A minibinder against a HEAT repeat domain-containing protein

The surface we are looking at belongs to a HEAT repeat domain-containing protein from Pseudomonadota. It takes in an asparagine-rich loop, the neighbouring helix with its acidic and hydrophobic side chains, and the end of the chain. A 73-residue helical minibinder covers it. Every structure and outcome here is a computed prediction, and none comes from an assay.

The target: MTLSFSPTQSQFLALQQAINKDRITQLVSDHQQGKLSPDDKSYYESLITQFIELIKLPDSAHLAMQLLPEFKITVPALLDGMAYRAVSDKNPKACVFAAYMIDQSLLQRDMTPLFNVIIEFGTPELWVELVKKVNNAPADRIVEKVYQCDKSVQTYWEQQIL

The starting binder: MRRLTEEEKKARFFGTRLALKYLRGEYDEGEEFSPNEERLFELAFELVEEAPDEFSESEEVREAFREVYRRRR

The two are predicted to dock like this:
Amino acid sequence: MTLSFSPTQSQFLALQQAINKDRITQLVSDHQQGKLSPDDKSYYESLITQFIELIKLPDSAHLAMQLLPEFKITVPALLDGMAYRAVSDKNPKACVFAAYMIDQSLLQRDMTPLFNVIIEFGTPELWVELVKKVNNAPADRIVEKVYQCDKSVQTYWEQQIL
Amino acid sequence: MRRLTEEEKKARFFGTRLALKYLRGEYDEGEEFSPNEERLFELAFELVEEAPDEFSESEEVREAFREVYRRRR
Repeated sequence: MTLSFSPTQSQFLALQQAINKDRITQLVSDHQQGKLSPDDKSYYESLITQFIELIKLPDSAHLAMQLLPEFKITVPALLDGMAYRAVSDKNPKACVFAAYMIDQSLLQRDMTPLFNVIIEFGTPELWVELVKKVNNAPADRIVEKVYQCDKSVQTYWEQQIL
Repeated sequence: MRRLTEEEKKARFFGTRLALKYLRGEYDEGEEFSPNEERLFELAFELVEEAPDEFSESEEVREAFREVYRRRR
């Protein structure tokens, strides 16, 4: 059997196909110049609405994180939705992604729910990634978790940080 | 909120590690630091003084690091 898409994958693919990359690029430029047309605003808002509906689907965090970068303009609703899905799925990789996107947007949010998933369900590699990419990463909590691991993990972690 | 440089993020974790070792009674005050570790140690002290909340949300961890630094001065 060739690879087939689940119903959830098919819905995310449909949204991905609705995103016109050239139109989004132009829309971003127009927005930055204060020239965003009503038609382009409506188009972009429709994409946001569709994304928010799709991330209600359980176990979709990995699909959401693949799709979110194509929106280019990262509005609070998209980031809040991404974070909600990542935490709800207990998906530590998606939580690191969401924390990074929020950090890059300079949006102020309580990231404790994201950090809890990353620390509890993540890997040493994801903990290093969080520390390096997110300004307010909870260093003391991560170091404490590392101390609970095997010596080889502690050595790995020290080599990555130093 | 102050943005940390890549080097400050490394220094933060180096300092936090030392602080936690100190709090656990596992810190070796006589251990020699490599040149890279000396650099991170100094940067960690600058960070805990200028941006304590970015260093650690725990006052206990911040004070433990300050004590480690004072002992090695």

At the outset, the binder's R2, L4 and R12 hydrogen-bond to the target's N135, while R3 pairs with the target's D103. Along the binder's first helix, F13 lies against the target's V143, W157 and I161, and R17 and R24 form salt bridges with the target's E158 and E144. Swaps are always in the binder, and each mutant is built on and compared with the working design, the best one so far.

1. E57P is predicted to leave the stability of the complex about the same. This loop position only grazes the target's D140, whether it holds glutamate or proline, so there seems little to gain or lose. We keep the starting sequence as the working design.

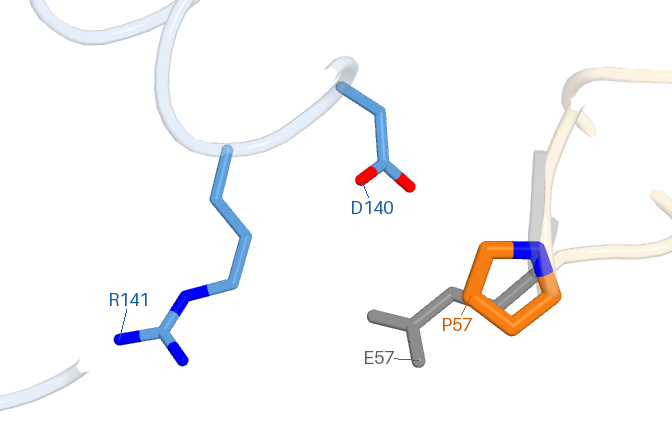
E57P beside the target's D140 and R141, with the old side chain in gray, the new one in orange and target residues in blue. Only one of the repeated predictions is pictured each time, with dashes for its possible hydrogen bonds; the discussion ignores those that don't recur across predictions.

2. L4M+R24Y is predicted to destabilize the complex. Beforehand, the backbone of L4 hydrogen-bonds to the target's N135, and R24 reaches the target's E144 and Y147. Tyrosine cannot supply a salt bridge, but the mutant has no reliable placement on the target, and we cannot tell which swap is responsible.

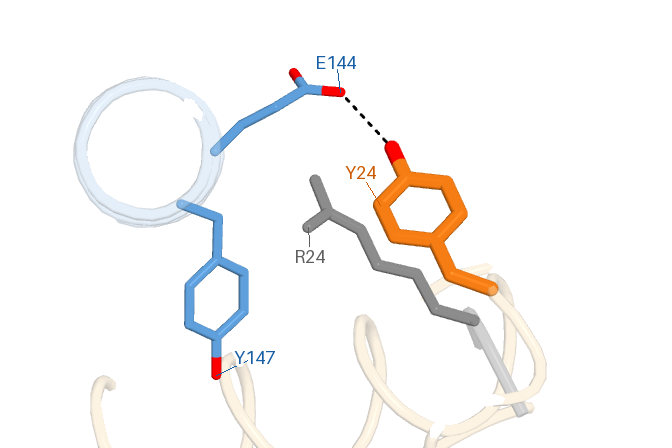
R24Y with the target's E144 and Y147.

3. With E54L, the prediction is a more stable complex. The glutamate has no lasting contact with the target, whereas leucine settles against the target's N136. A nonpolar side chain probably covers this loop more easily than a charged one, which prefers to stay in water. The binder's R24 loses its salt bridge to the target's E144, so that pairing appears dispensable. E54L enters the working design.

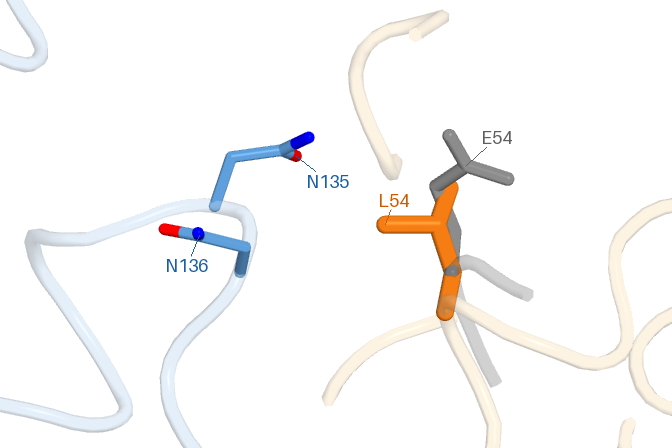
E54L next to the target's N135 and N136.

4. T16Y+L20A is predicted to make the complex less stable. Threonine touches the target's D140, and tyrosine spreads further, onto A139 and V143. Alanine, though, gives up leucine's hold on the target's V143 and E144, and the binder's R2 and R12 lose their hydrogen bonds to the target's N135. The ring may displace the helix, the lost leucine may matter, or both.

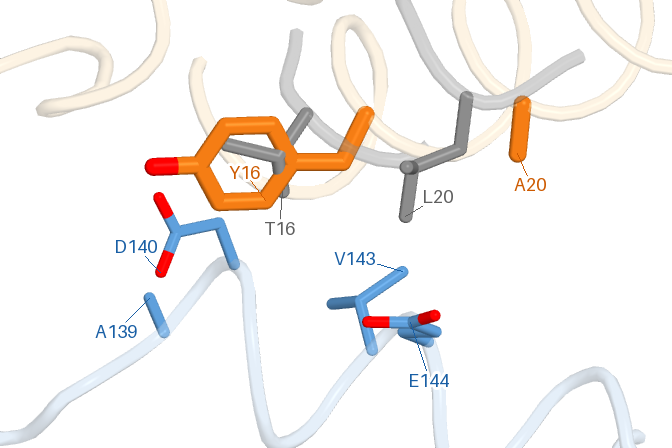
T16Y+L20A among the target's A139, D140, V143 and E144.

5. R3N+K21L is predicted to destabilize the complex severely. In the working design, R3 forms a salt bridge with the target's D103 and leans on N135, while K21 rests on the target's Y147. Asparagine is shorter than arginine and uncharged, so losing that bridge is a plausible cause. With paired swaps and no trustworthy bound structure, it remains a guess.

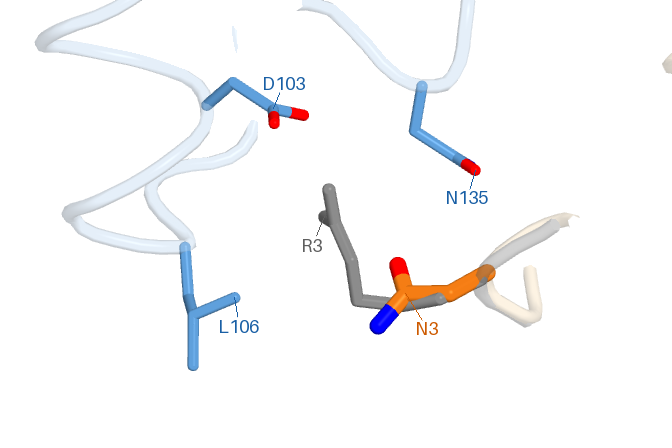
R3N near the target's D103, L106 and N135.

6. For R12H+E26Q, we see a predicted loss of stability. Histidine still meets the target's A139, but lacks arginine's hydrogen bond to the backbone of the target's N135. Position 26 makes no persistent contact as glutamate or glutamine. That points toward position 12, although this mutant does not separate the two.

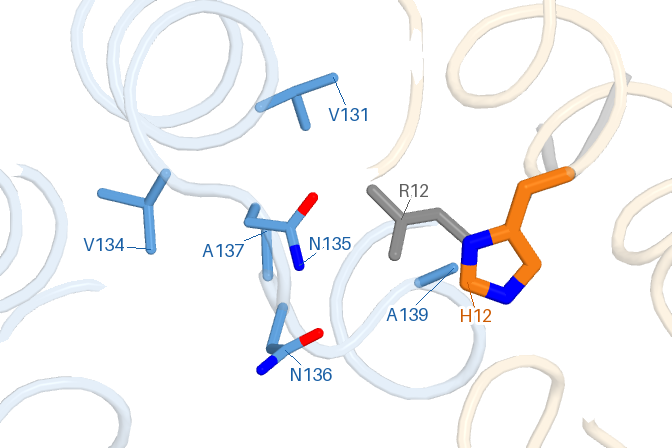
R12H with the target's V131, V134, N135, N136, A137 and A139.

7. R2H+E26K is predicted to destabilize the complex sharply. R2 hydrogen-bonds to the target's N135 through its backbone, which histidine could also do in principle, and E26 has no regular partner on the target. The mutant's binding position is uncertain, and the old contacts do not explain so large a loss.

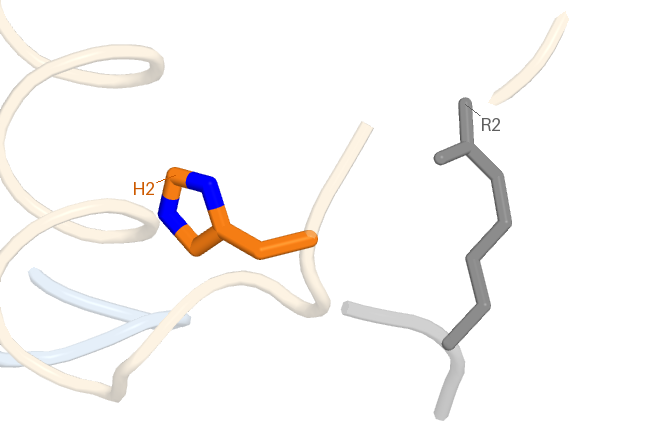
R2H overlaid on the earlier design's pose, with no target residue close enough to draw.

8. P35E makes essentially no difference to the predicted stability. Neither proline nor glutamate keeps in touch with the target from this spot in the binder's second helix, which fits the neutral result. The working design still carries only E54L.

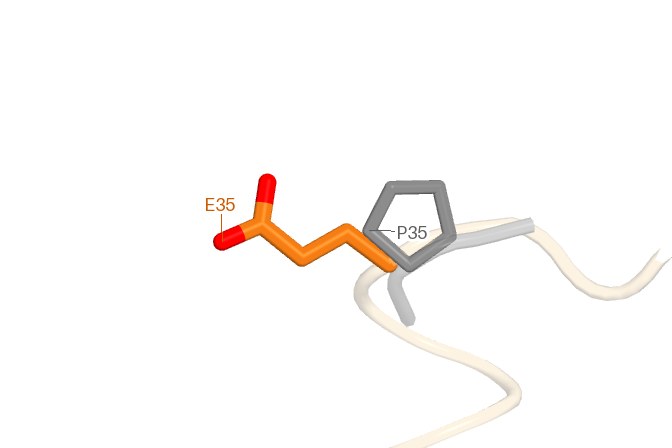
P35E, with no target residue near enough to be shown.

9. R12Q+F13T is predicted to destabilize the complex. Glutamine stays against the target's A139 but drops the hydrogen bond to the backbone of N135. Threonine keeps phenylalanine's contacts with the target's W157, I161 and L162, and gives up V143 and E158. Both swaps alter the interface, so we cannot divide the loss between them.

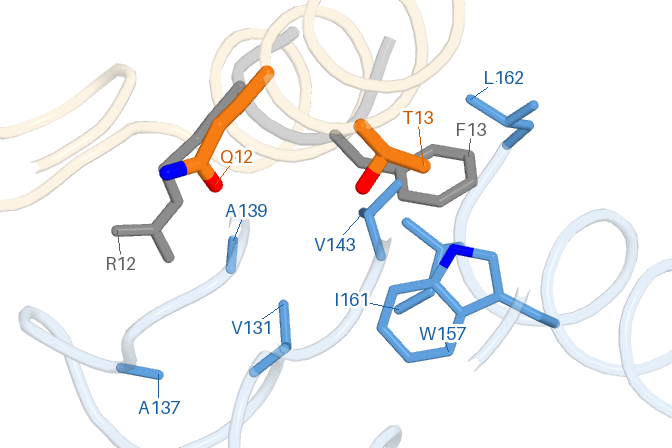
R12Q+F13T with the target's V131, A137, A139, V143, W157, I161 and L162.

10. A large predicted destabilization follows R17M+R24L. Before the swaps, R17 forms a salt bridge with the target's E158, and R24 lies on the target's Y147. Both replacements remove positive charge facing an acidic surface, which may be the trouble. No dependable bound arrangement emerges, so we cannot check that or single out either swap.

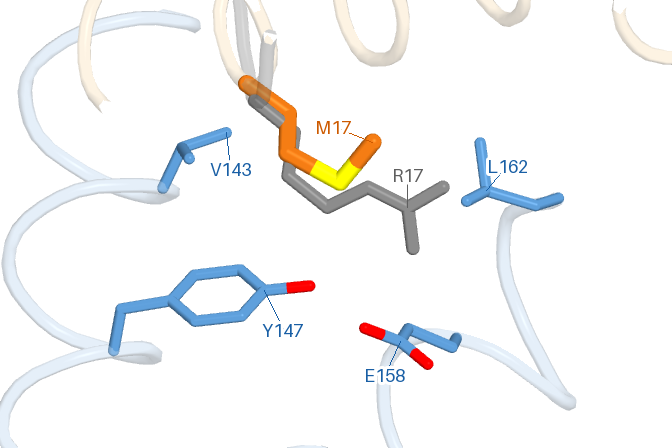
R17M beside the target's V143, Y147, E158 and L162.

11. E6D+R12F is predicted to destabilize the complex greatly. E6 only brushes the target's K132, and the shorter aspartate loses even that. Phenylalanine retains neither arginine's hydrogen bond to the target's N135 nor its contact with A139. Its ring has no hydrogen-bond donor to offer the loop, making it the likelier cause, though the swaps come together.

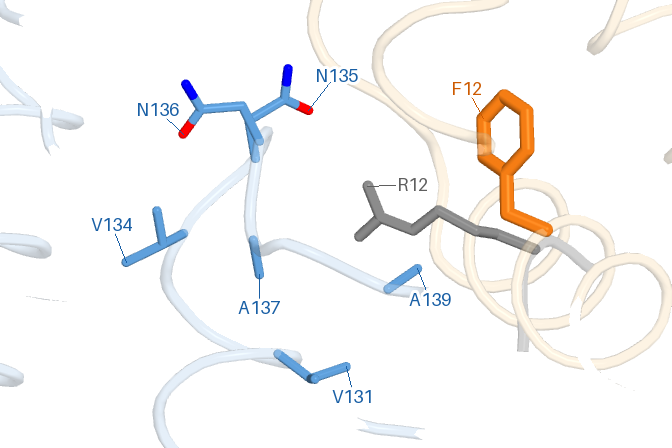
R12F with the target's V131, V134, N135, N136, A137 and A139.

12. G30D leaves the complex about as stable as before in the prediction. This binder loop position has no sustained contact with the target as glycine or aspartate, and the added charge appears to go unnoticed. We do not carry it forward.

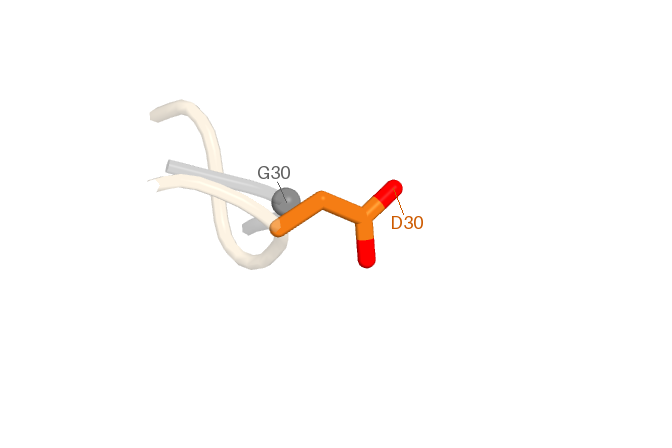
G30D, with no target residue within drawing range.

13. F13A+P35E is predicted to stabilize the complex substantially. Phenylalanine presses against the target's V143, W157, E158, I161 and L162, whereas alanine only skims this patch. Meanwhile the binder's R17 gains a contact with the target's V143 and a hydrogen bond to Y147. Position 35 still makes no lasting contact, and P35E alone was neutral on this same working design, so F13A probably supplies the gain. We can infer that the ring is too bulky here and that removing it lets the helix seat better. Both swaps join E54L in the working design.

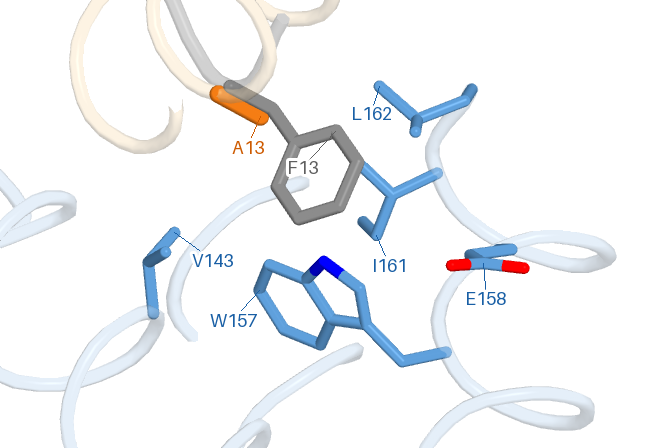
F13A facing the target's V143, W157, E158, I161 and L162.

14. R12Q, on its own, is predicted to destabilize the complex markedly. Glutamine keeps the contact with the target's A139 but loses the hydrogen bond to the backbone of N135, and the binder's L54 comes away from the target's N136. Here position 12 is isolated. Histidine, phenylalanine and glutamine all miss that same bond, which suggests that arginine's reach and hydrogen-bond donors are what suit this loop.

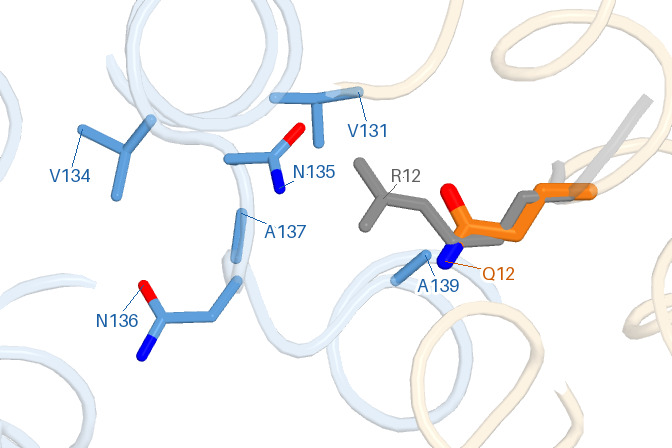
R12Q with the target's V131, V134, N135, N136, A137 and A139.

15. K10Q+V61I yields no appreciable change in predicted stability. Lysine lightly touches the target's I161 and L162, while glutamine hydrogen-bonds to the backbone of I161. Isoleucine makes fuller contact with the target's D140 than valine does. So added contacts need not add up to a better complex, and the working design stands.

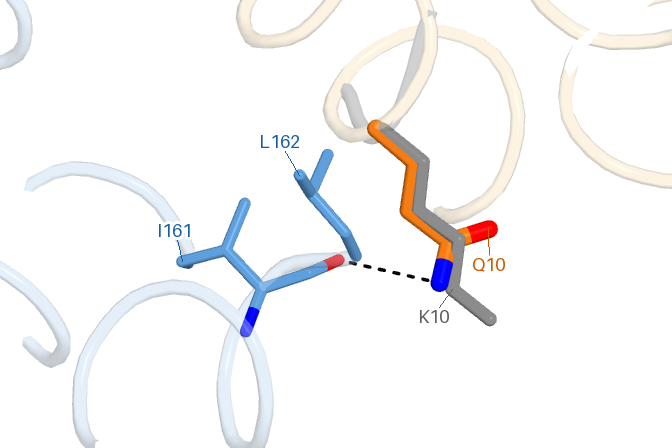
K10Q beside the target's I161 and L162.

16. L4F is predicted to destabilize the complex heavily. The backbone hydrogen bond to the target's N135 survives, and the visible loss is some way off, where the binder's R17 leaves the target's V143. The larger ring might shift how the binder sits, but the contacts do not account for the size of the effect.

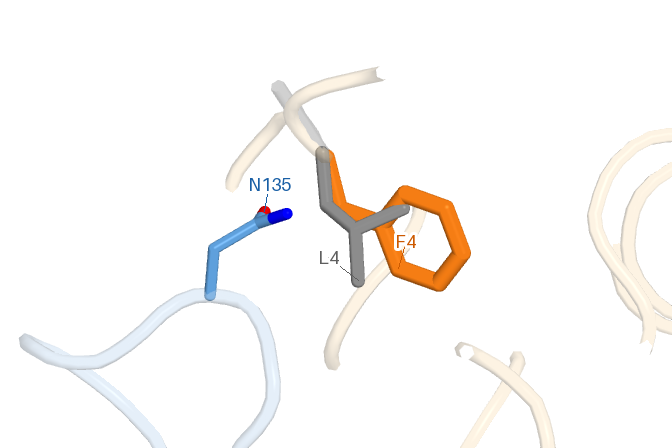
L4F next to the target's N135.

17. With T16K+V61K, the complex is predicted to be far less stable. T16 rests on the target's D140, and V61 just reaches it. Lysines might seem natural partners for an aspartate, yet the mutant cannot be placed on the target with any certainty. Perhaps long, charged side chains crowd this spot, though neither swap is tested alone.

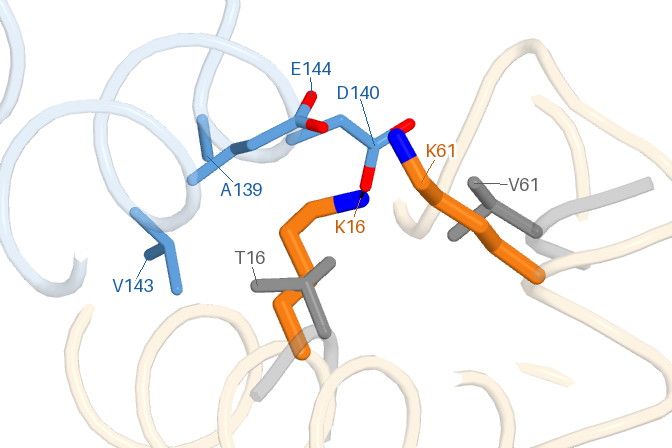
T16K+V61K around the target's A139, D140, V143 and E144.

18. L54Q is predicted to destabilize the complex by a wide margin. Leucine covers the target's N135 and N136, whereas glutamine makes only glancing contact with N135. The binder's R17 also loses its hydrogen bond to the target's Y147 and its salt bridge with E158. Leucine has now outperformed both glutamate and glutamine, so nonpolar character, rather than mere absence of charge, seems to be what counts.

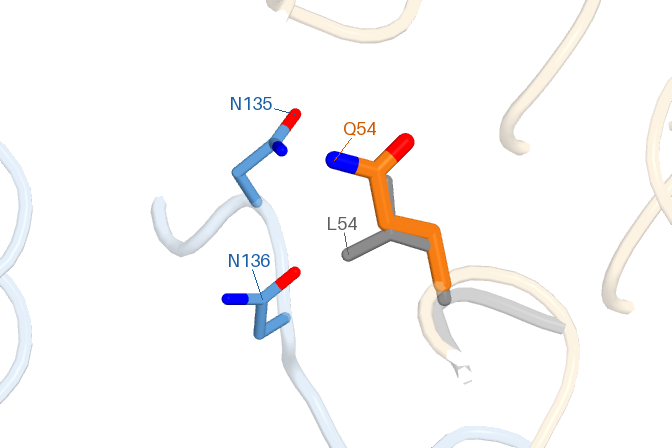
L54Q with the target's N135 and N136.

The best design overall is mutant 13, which carries F13A+P35E+E54L. It is predicted to form a much more stable complex than the starting binder, with a confidently modelled interface.

Its sequence: MRRLTEEEKKARAFGTRLALKYLRGEYDEGEEFSENEERLFELAFELVEEAPDLFSESEEVREAFREVYRRRR

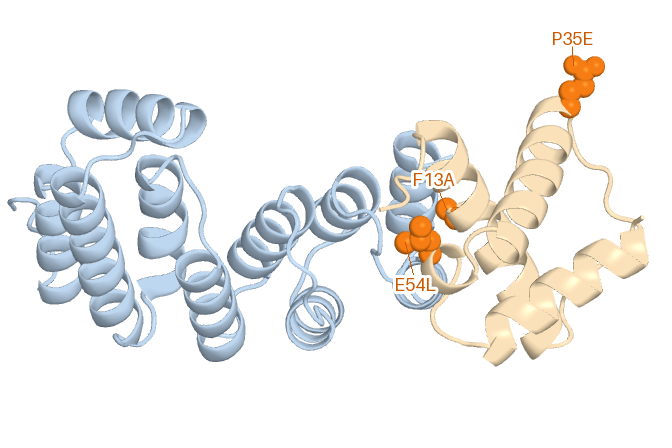
The whole final complex, with the target in pale blue, the binder in pale orange and the side chains that differ from the start as orange spheres.

So what does this target want from a binder? The predictions favor a close fit around its N135 loop. That means arginine at binder position 12 to reach the loop's backbone, and leucine at 54 to cover the target's N135 and N136. The binder's R2 and L4 add backbone hydrogen bonds to N135, with leucine preferred over phenylalanine at 4. Alongside, R3 pairs with the target's D103, and K9 hydrogen-bonds to the backbone of the target's K132.

Across the target's helices, the predictions favor a small side chain, alanine, at binder position 13. They also favor keeping R17, which engages the target's V143, Y147 and E158. The binder's T16 and S56 meet the target's D140, and L20 covers the target's V143 and E144. The support for R2, R3, T16, R17 and L20 comes from their contacts and from paired swaps, so it is less direct, and K9 and S56 are never varied.

The things to avoid, on these predictions, are replacing R12, putting a phenylalanine ring at 4 or 13, and putting a polar side chain at 54. Lysines at 16 and 61 together also fare badly. The single swaps at binder positions 30, 35 and 57, which touch the target little if at all, make no appreciable predicted difference.